# Antibody replacements against a DUF721 domain-containing protein

Target, from unclassified Candidatus Gracilibacteria (residues unprefixed): MRICYFILKSMKLHLSEQKKILFIKTSVWNSIKNIFQVKKDLDISKYLISIKILENKVIIRTNKPIFNSEAILLEDEIKGEINQKLKKAEIDFEFELIYK

Starting Fv (heavy H: and light L:, each numbered sequentially): VH: QVQLPESGPRLVKPSETLSLTCSVSGESITSSDYLWTWIRQHPGKGLEWIGNIHYSGSANYSPSLKTRLTISIDTSKNQFYLRLNSATAADTAVYYCARRPDPLNPGYDFGDNMDVWGQGTTVTVSS VL: DIVMTQSPLSLPVTPGEPASISCRSSQSLADEFGLQFLDWYLQKPGQSPQLLIYLADNRLSGVPDRFSGSGSGTYFTLKISRVEAEDVGVYYCMQNLQSPYTFGQGTKVEIK

Backbone model:
């Protein structure tokens, strides 16, 4: 995915790019929730504080630090599910998950 | 913590202008790309979106109110405003200001940083 | 304008029982990616509205897991698996797809 970087800095993105970014954020969080439910039998919906996308980095901030270490252990499964959703939507986005 | 107290006259005479102020405390009104929003609730009824404003001055209005409505912002005072001209009894309501995220804004943190609402202020339009 | 219609408008419940509220829109709330621009709010007695669920099924941080949202297109449901006394109030759906943003009429949930 190539977001027109200078347009983002000086004005709002084109509507279709804005919707793509929302879809990526939603796909990331829903994948994390599903993997934790499947692998840990744990509903983590209440832990999310924010998701930011900065270039190729997806920054996930939570209110529970122990979640972050467990998410790192599950990263391959989480990224696998995210990439499956992005491929189905024909979105080409290389990313790194950063937990804070 | 962010707070959004509403203020202004609680009684407005018919045909006069309904004017309200939302004072933002706990953060700068310019610190993020929020939509600074007015919503009202008529007696015993549901919620009605009135309009919003971005800190740049770009505003959007409900079409049913647009001809009478102005929403403005003063970033130096950390406030935004509602003016509704030619008030009628139908404008009697509880008025809320709210900080609402735009989920389509790519620079916005979404999640815990969603809606913040004021406590509401009752405005009665009566002679 | 997108018309939002809630059912039921009044929902008396016994604590511990489930509750279900439906919301129907006059047109699809889906975008081209299938995201559903439907939010759920609760207004507890004497309080301002508070967001519970965004994009149809995403529970906000701090909202109890007994709340869940589902649905797509023109029909959406909010479920409370076991109602507690603190859940009383008026529930609103709102479409966030296009201006003017519009609310359902509200569903008053109260202990019977």
């Amino acid at each position: 995915m190539r977001i027109c970087y200078f347009i983002l800095k000086s004005m709002k993105l084109h509507l279709s790019e804005q919707k793509k970014i929302l879809f990526i954020k939603t796909s990331v969080w829903n994948s994390i929730k599903n993997i934790f439910q499947v692998k840990k039998d744990l509903d983590i919906s209440k832990y999310l504080i924010s998701i930011k996308i900065l270039e190729n980095k997806v920054i996930i901030r939570t209110n529970k630090p122990i979640f972050n270490s467990e998410a790192i252990l599950l990263e391959d499964e989480i990224k696998g599910e995210i990439n499956q959703k992005l491929k189905k939507a024909e979105i080409d986005f290389e990313f790194e998950l950063i937990y804070k | 913590q962010v707070q959004l107290p509403e203020s202004g006259p609680r009684l407005v005479k018919p045909s006069e202008t309904l004017s309200l102020t939302c004072s933002v405390s706990g953060e700068s009104i310019t610190s993020s790309d929020y939509l600074w929003t007015w919503i009202r609730q008529h007696p015993g009824k549901g919620l009605e979106w009135i309009g919003n404003i971005h800190y740049s001055g770009s505003a959007n209005y409900s079409p049913s109110l647009k001809t009478r409505l102005t929403i403005s912002i003063d970033t130096s005072k950390n406030q935004f405003y509602l003016r509704l001209n030619s008030a009628t009894a139908a404008d009697t309501a509880v008025y809320y200001c709210a900080r609402r995220p735009d989920p389509l804004n790519p620079g916005y943190d979404f999640g815990d940083n969603m809606d913040v609402w004021g406590q509401g202020t009752t405005v009665t339009v009566s002679s | 304008d997108i018309v939002m219609t809630q059912s039921p408008l009044s929902l008396p419940v016994t604590p511990g029982e489930p509750a279900s509220i439906s919301c129907r829109s006059s047109q699809s709330l889906a975008d081209e990616f299938g995201l559903q621009f439907l939010d759920w709010y609760l207004q507890k007695p004497g309080q301002s509205p508070q967001l519970l669920i965004y994009l149809a099924d995403n529970r906000l941080s701090g909202v109890p897991d007994r709340f869940s949202g589902s649905g797509s297109g023109t029909y959406f449901t909010l479920k409370i698996s076991r109602v507690e006394a603190e859940d009383v109030g008026v529930y609103y759906c709102m479409q966030n797809l296009q201006s003017p943003y519009t609310f359902g009429q509200g569903t008053k949930v109260e202990i019977k």

All structures and binding outcomes here are computer predictions, not measurements.

## Round 1

Problem: What does L:phenylalanine 33 to isoleucine do in CDR-L1?

Solution: The variant is a far poorer predicted binder, so the starting design remains the reference. L:Phe33 rests against target Lys19, Lys20, Phe23 and Ile91; with isoleucine, no reliable complex emerges. Branching near the backbone may fit this patch badly.

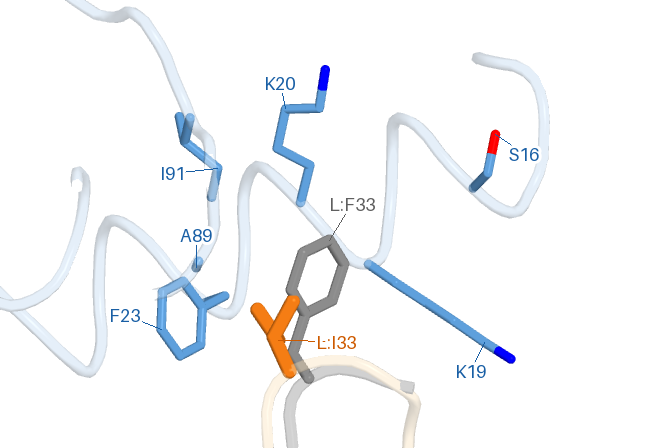
L:phenylalanine 33 to isoleucine, overlaid on the earlier pose near Lys19, Lys20 and Phe23, with the old side chain gray, the new orange and the target blue. Here and below, any dashes link polar atoms that lie close in one sampled model; a bond that most other predictions lack is treated as absent in the text.

## Round 2

Problem: What follows from H:glycine 111 to lysine and H:aspartate 112 to phenylalanine in CDR-H3, plus L:phenylalanine 33 to tyrosine?

Solution: Predicted binding is about unchanged, and the reference stays. L:Tyr33 keeps all four of the ring's partners, and position H:111 remains marginal. H:Phe112 loses the aspartate's packing and backbone hydrogen bond with Ile49.

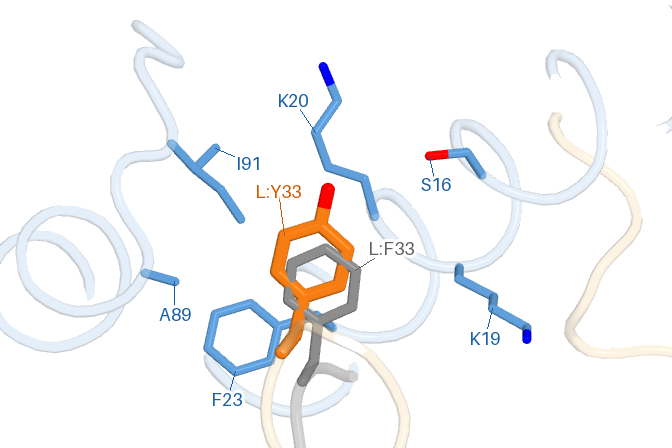
L:phenylalanine 33 to tyrosine, near Lys19, Lys20, Phe23 and Ile91.

## Round 3

Problem: How does H:methionine 114 to glutamate fare in CDR-H3?

Solution: It is expected to help greatly and becomes the reference. Neither side chain steadily touches the target, so the cause may be indirect. Elsewhere, L:Asp65 no longer sits near the like-charged Asp43, but the L:Arg59 salt bridge to Asp43 and H:Phe110's packing on Ile51 also disappear.

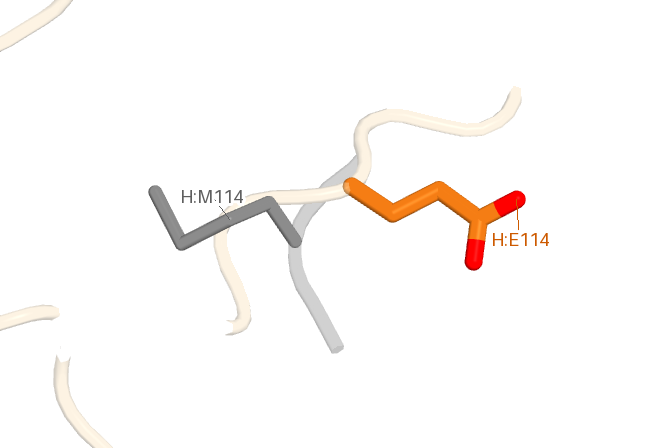
H:methionine 114 to glutamate, with no target residue close enough to draw.

## Round 4

Problem: What is the effect of H:aspartate 112 to lysine?

Solution: This charge reversal is expected to hurt and is dropped. Both residues only graze Ile49. L:Asp31 loses its packing on Lys19, while the H:Phe110 contact with Ile51 and the L:Arg59 salt bridge return. These mixed shifts give no clear explanation.

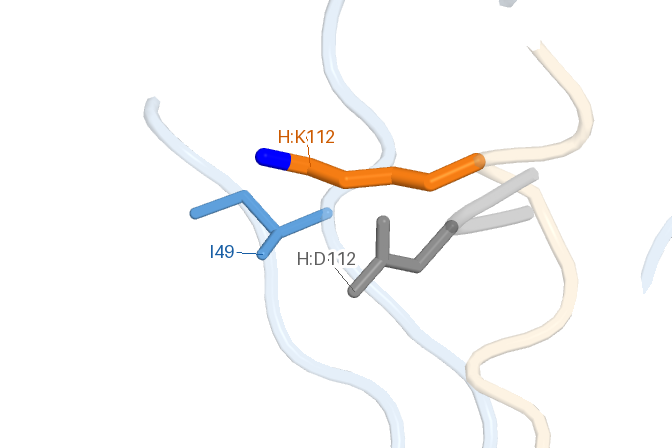
H:aspartate 112 to lysine, beside Ile49.

## Round 5

Problem: What about H:serine 58 to lysine in CDR-H2, with H:asparagine 105 to glycine and H:aspartate 112 to asparagine in CDR-H3?

Solution: Together they make a poorer predicted binder and are discarded. None of these positions has substantial target contact before or after. H:Asp109 and H:Phe110 gain packing, but H:Pro106 loses its backbone hydrogen bond to Lys25 and L:Asp31 leaves Lys19. Glycine might loosen the loop, though no replacement is isolated.

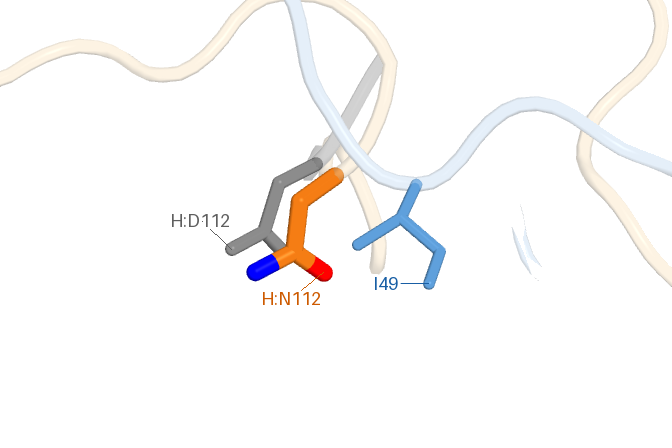
H:aspartate 112 to asparagine, beside Ile49.

## Round 6

Problem: Does H:glycine 107 to aspartate matter in CDR-H3?

Solution: It is expected to make little difference, and the reference stands. Glycine only brushes Lys52, whereas aspartate hydrogen-bonds to it through the backbone. An added bond need not bring a net gain, perhaps because polar groups must shed water to form it.

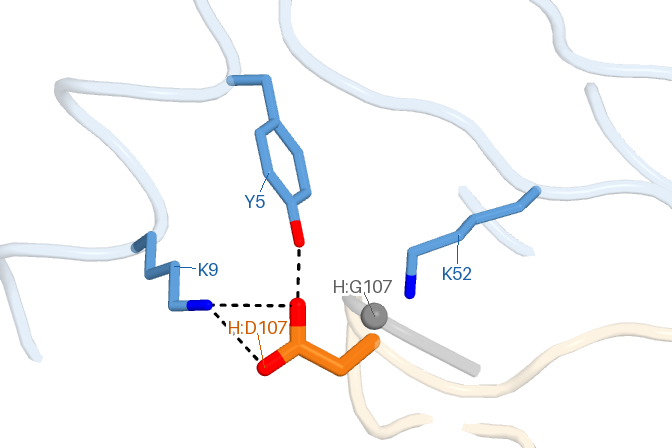
H:glycine 107 to aspartate, near Tyr5, Lys9 and Lys52.

## Round 7

Problem: What comes of H:proline 103 to arginine in CDR-H3?

Solution: The result is a better predicted binder and the new reference. Arginine lies against Leu22, as proline does. H:Leu104 now also reaches Leu22, and L:Asn58 hydrogen-bonds to Asn30. Releasing proline's backbone constraint may let the loop settle differently against the target helix.

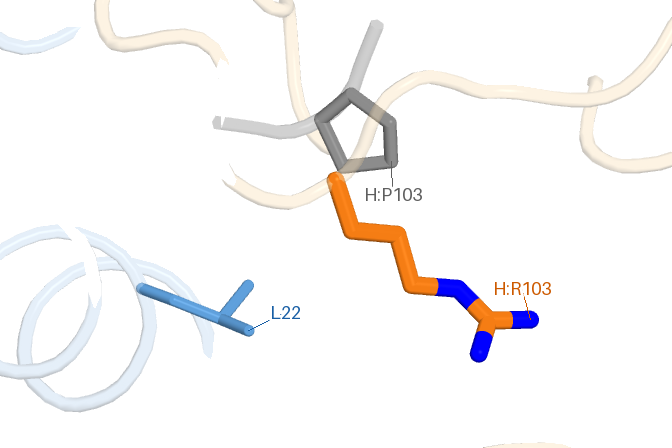
H:proline 103 to arginine, beside Leu22.

## Round 8

Problem: How do H:aspartate 109 to glutamate, H:aspartate 112 to lysine and, in CDR-L3, L:glutamine 98 to lysine perform together?

Solution: The set is expected to help, and all three enter the reference. H:Glu109 trades aspartate's salt bridge with Lys52 for packing there and a hydrogen bond to Ser50, perhaps through its longer reach. H:Lys112 moves from marginal contact to packing on Ser50, while position L:98 still has no steady partner.

H:Tyr108 and L:Leu55 take over Leu22 from H:Arg103 and H:Leu104, and the Asn30 bond disappears. No single replacement earns the credit, particularly as H:Lys112 alone is unfavorable in round 4.

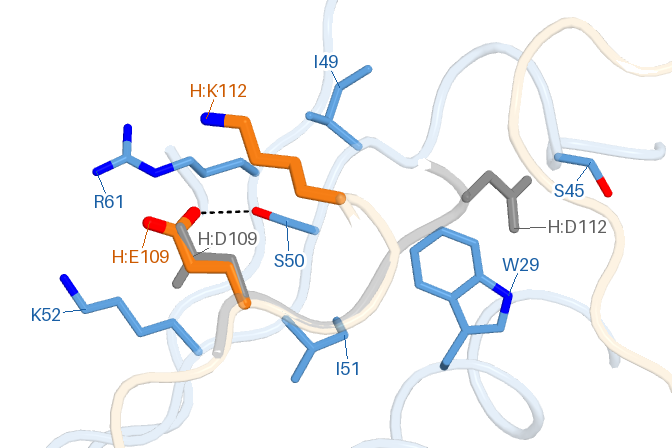
H:aspartate 109 to glutamate and H:aspartate 112 to lysine, near Ile49, Ser50 and Lys52.

## Round 9

Problem: What happens with H:glutamate 109 to aspartate plus, in CDR-L1, L:aspartate 31 to tyrosine and L:leucine 35 to phenylalanine?

Solution: Expected to hurt badly, the combination is set aside. In the reference, H:Glu109 meets Ser50 and Lys52, L:Asp31 meets Lys19, and L:Leu35 covers Leu22, Phe23 and Thr26. The variant has no dependable pose. Two added rings might crowd the helix, but the cause is unresolved.

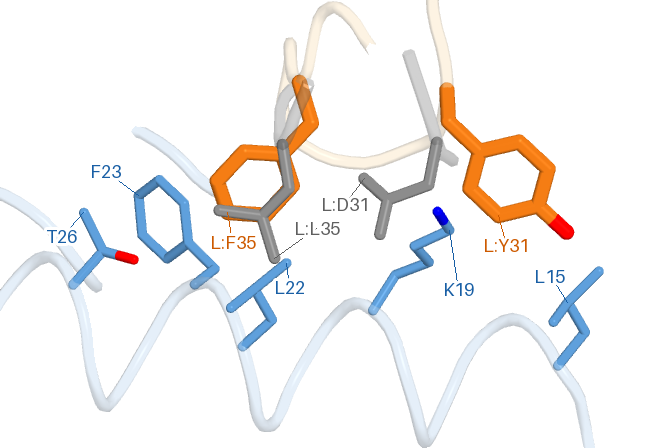
L:leucine 35 to phenylalanine and L:aspartate 31 to tyrosine, near Lys19, Leu22, Phe23 and Thr26.

## Round 10

Problem: What does H:phenylalanine 110 to isoleucine change in CDR-H3?

Solution: It gives a much poorer predicted binder, so phenylalanine stays. Isoleucine retains the packing on Lys25, Thr26 and Trp29 and the backbone hydrogen bond with Ile51, even adding packing on Ile51. A flat ring probably fills this space better. Elsewhere, L:Glu32 loses its hydrogen bond to Ser16, and L:Asp65 again approaches Asp43.

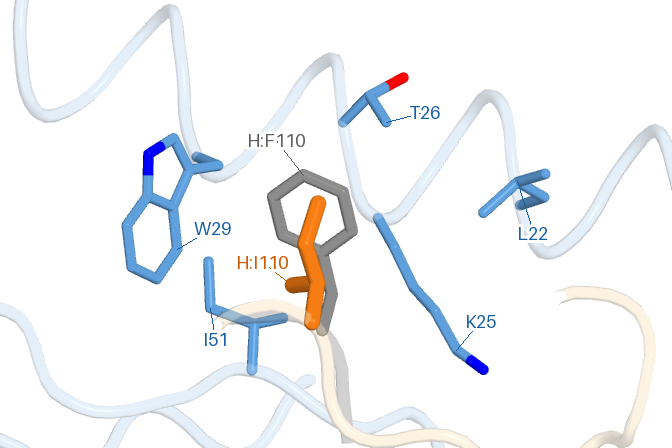
H:phenylalanine 110 to isoleucine, among Lys25, Thr26, Trp29 and Ile51.

## Round 11

Problem: How do H:arginine 103 to tryptophan, H:proline 106 to tryptophan and L:phenylalanine 33 to glutamate fare?

Solution: They are expected to hurt severely and are not kept. H:Arg103 only skims Leu22, but H:Pro106 touches Ile21 and hydrogen-bonds to Lys25, and L:Phe33 covers a partly hydrophobic patch. With the replacements, no trustworthy pose forms. Added CDR-H3 bulk, charge on that patch, or both could be responsible.

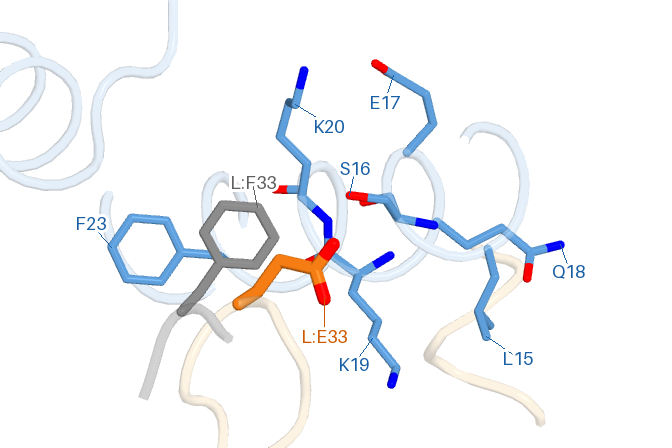
L:phenylalanine 33 to glutamate, overlaid on the earlier pose near Lys19, Lys20 and Phe23.

## Round 12

Problem: What results from H:tyrosine 108 to leucine in CDR-H3?

Solution: This variant is a poorer predicted binder, leaving the reference in place. The backbone hydrogen bond to Lys25 survives, but both this position and L:Leu55 lose their packing on Leu22. Tyrosine's larger ring probably helps cover that hydrophobic side chain.

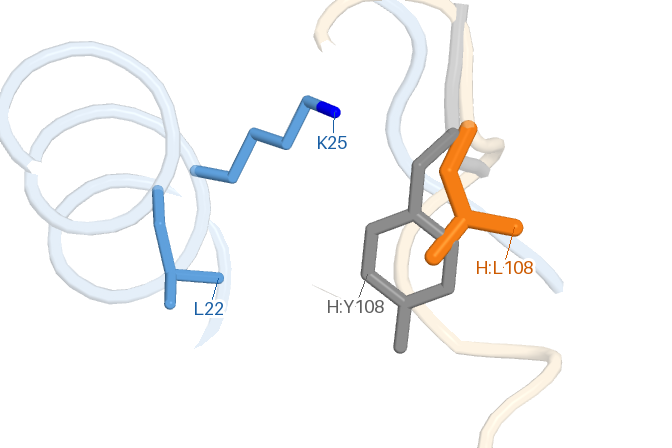
H:tyrosine 108 to leucine, near Leu22 and Lys25.

## Round 13

Problem: What about H:arginine 103 to lysine, L:phenylalanine 33 to tryptophan and L:leucine 35 to tyrosine?

Solution: The trio is expected to hurt considerably, and the reference holds. H:Lys103 remains marginal and L:Trp33 keeps the same partners. L:Tyr35 gains a hydrogen bond to Thr26 but loses Leu22, as does L:Leu55. The Ser16 bond also goes, and H:Lys112 nears the like-charged Arg61. Larger rings may shift the fit, though none is tested alone.

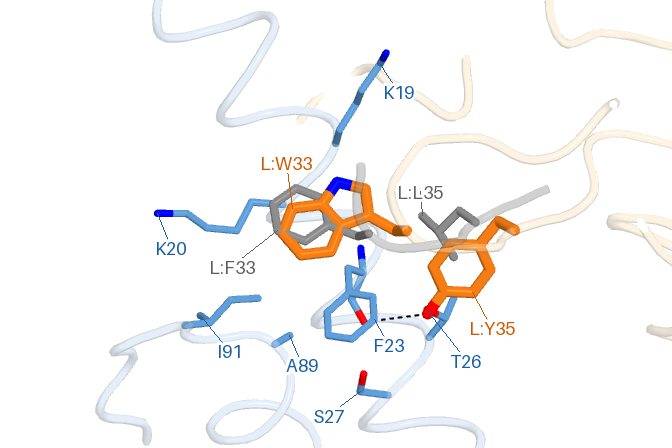
L:phenylalanine 33 to tryptophan and L:leucine 35 to tyrosine, near Lys19, Phe23 and Thr26.

## Round 14

Problem: How does L:phenylalanine 33 to leucine compare?

Solution: It is about as good a predicted binder, and phenylalanine is retained. Leucine keeps Lys19, Lys20 and Phe23 but misses Ile91. H:Leu104 regains Leu22, and the Ser16 bond is lost. Given isoleucine's result in an earlier background, shape seems to matter more here than aromaticity.

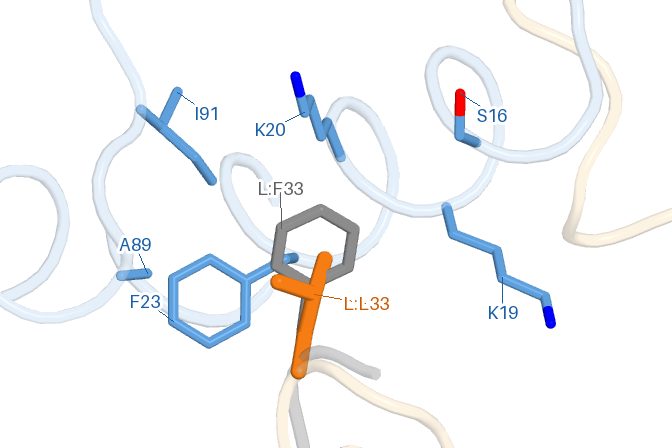
L:phenylalanine 33 to leucine, near Lys19, Lys20, Phe23 and Ile91.

## Round 15

Problem: Does L:leucine 55 to valine matter in CDR-L2?

Solution: Little change in binding is expected, so the reference stays. The shorter valine gives up Leu22 and has no steady partner, suggesting that this particular contact is dispensable.

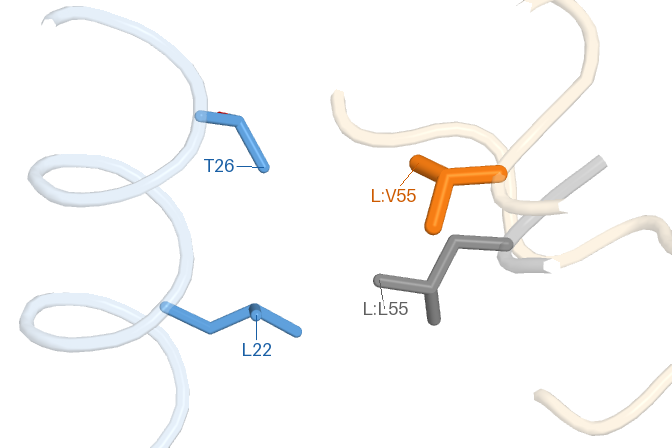
L:leucine 55 to valine, near Leu22 and Thr26.

## What this target wants

The best design comes from round 8 and carries H:Arg103, H:Glu109, H:Lys112, H:Glu114 and L:Lys98. It is a far better predicted binder than the start, with a confidently modelled interface.

Final sequence: VH: QVQLPESGPRLVKPSETLSLTCSVSGESITSSDYLWTWIRQHPGKGLEWIGNIHYSGSANYSPSLKTRLTISIDTSKNQFYLRLNSATAADTAVYYCARRPDRLNPGYEFGKNEDVWGQGTTVTVSS VL: DIVMTQSPLSLPVTPGEPASISCRSSQSLADEFGLQFLDWYLQKPGQSPQLLIYLADNRLSGVPDRFSGSGSGTYFTLKISRVEAEDVGVYYCMQNLKSPYTFGQGTKVEIK

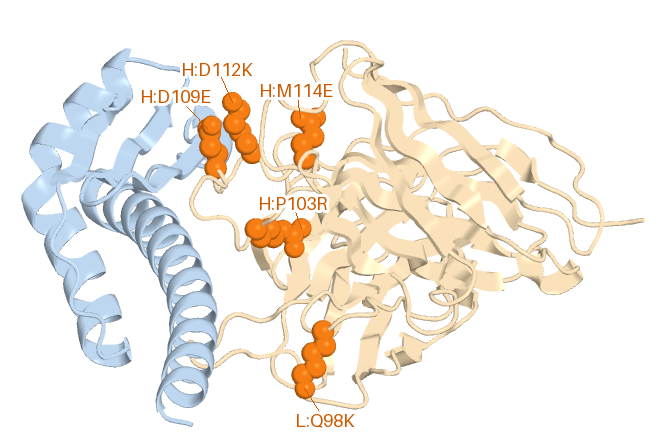
The final complex, with the target pale blue, the binder pale orange and the replaced side chains as orange spheres.

The predictions favor hydrophobic cover along the target helix from Lys19 to Trp29. That means phenylalanine at H:110, tyrosine at H:108 beside Leu22, and phenylalanine or leucine at L:33 against Phe23. L:Leu35 and L:Phe37 also cover Leu22, and CDR-H3 makes backbone hydrogen bonds to Lys25 and Ile51.

They also favor glutamate at H:114 and arginine at H:103, although neither has substantial target contact in the final model. H:Glu109 and H:Lys112, facing Ser50 on the target strand, are supported only together with L:Lys98.

The predictions argue against isoleucine at L:33 or H:110 and leucine at H:108. Aromatic rings at L:35 and glutamate or tryptophan at L:33 also deserve caution, though that evidence comes only from combined replacements.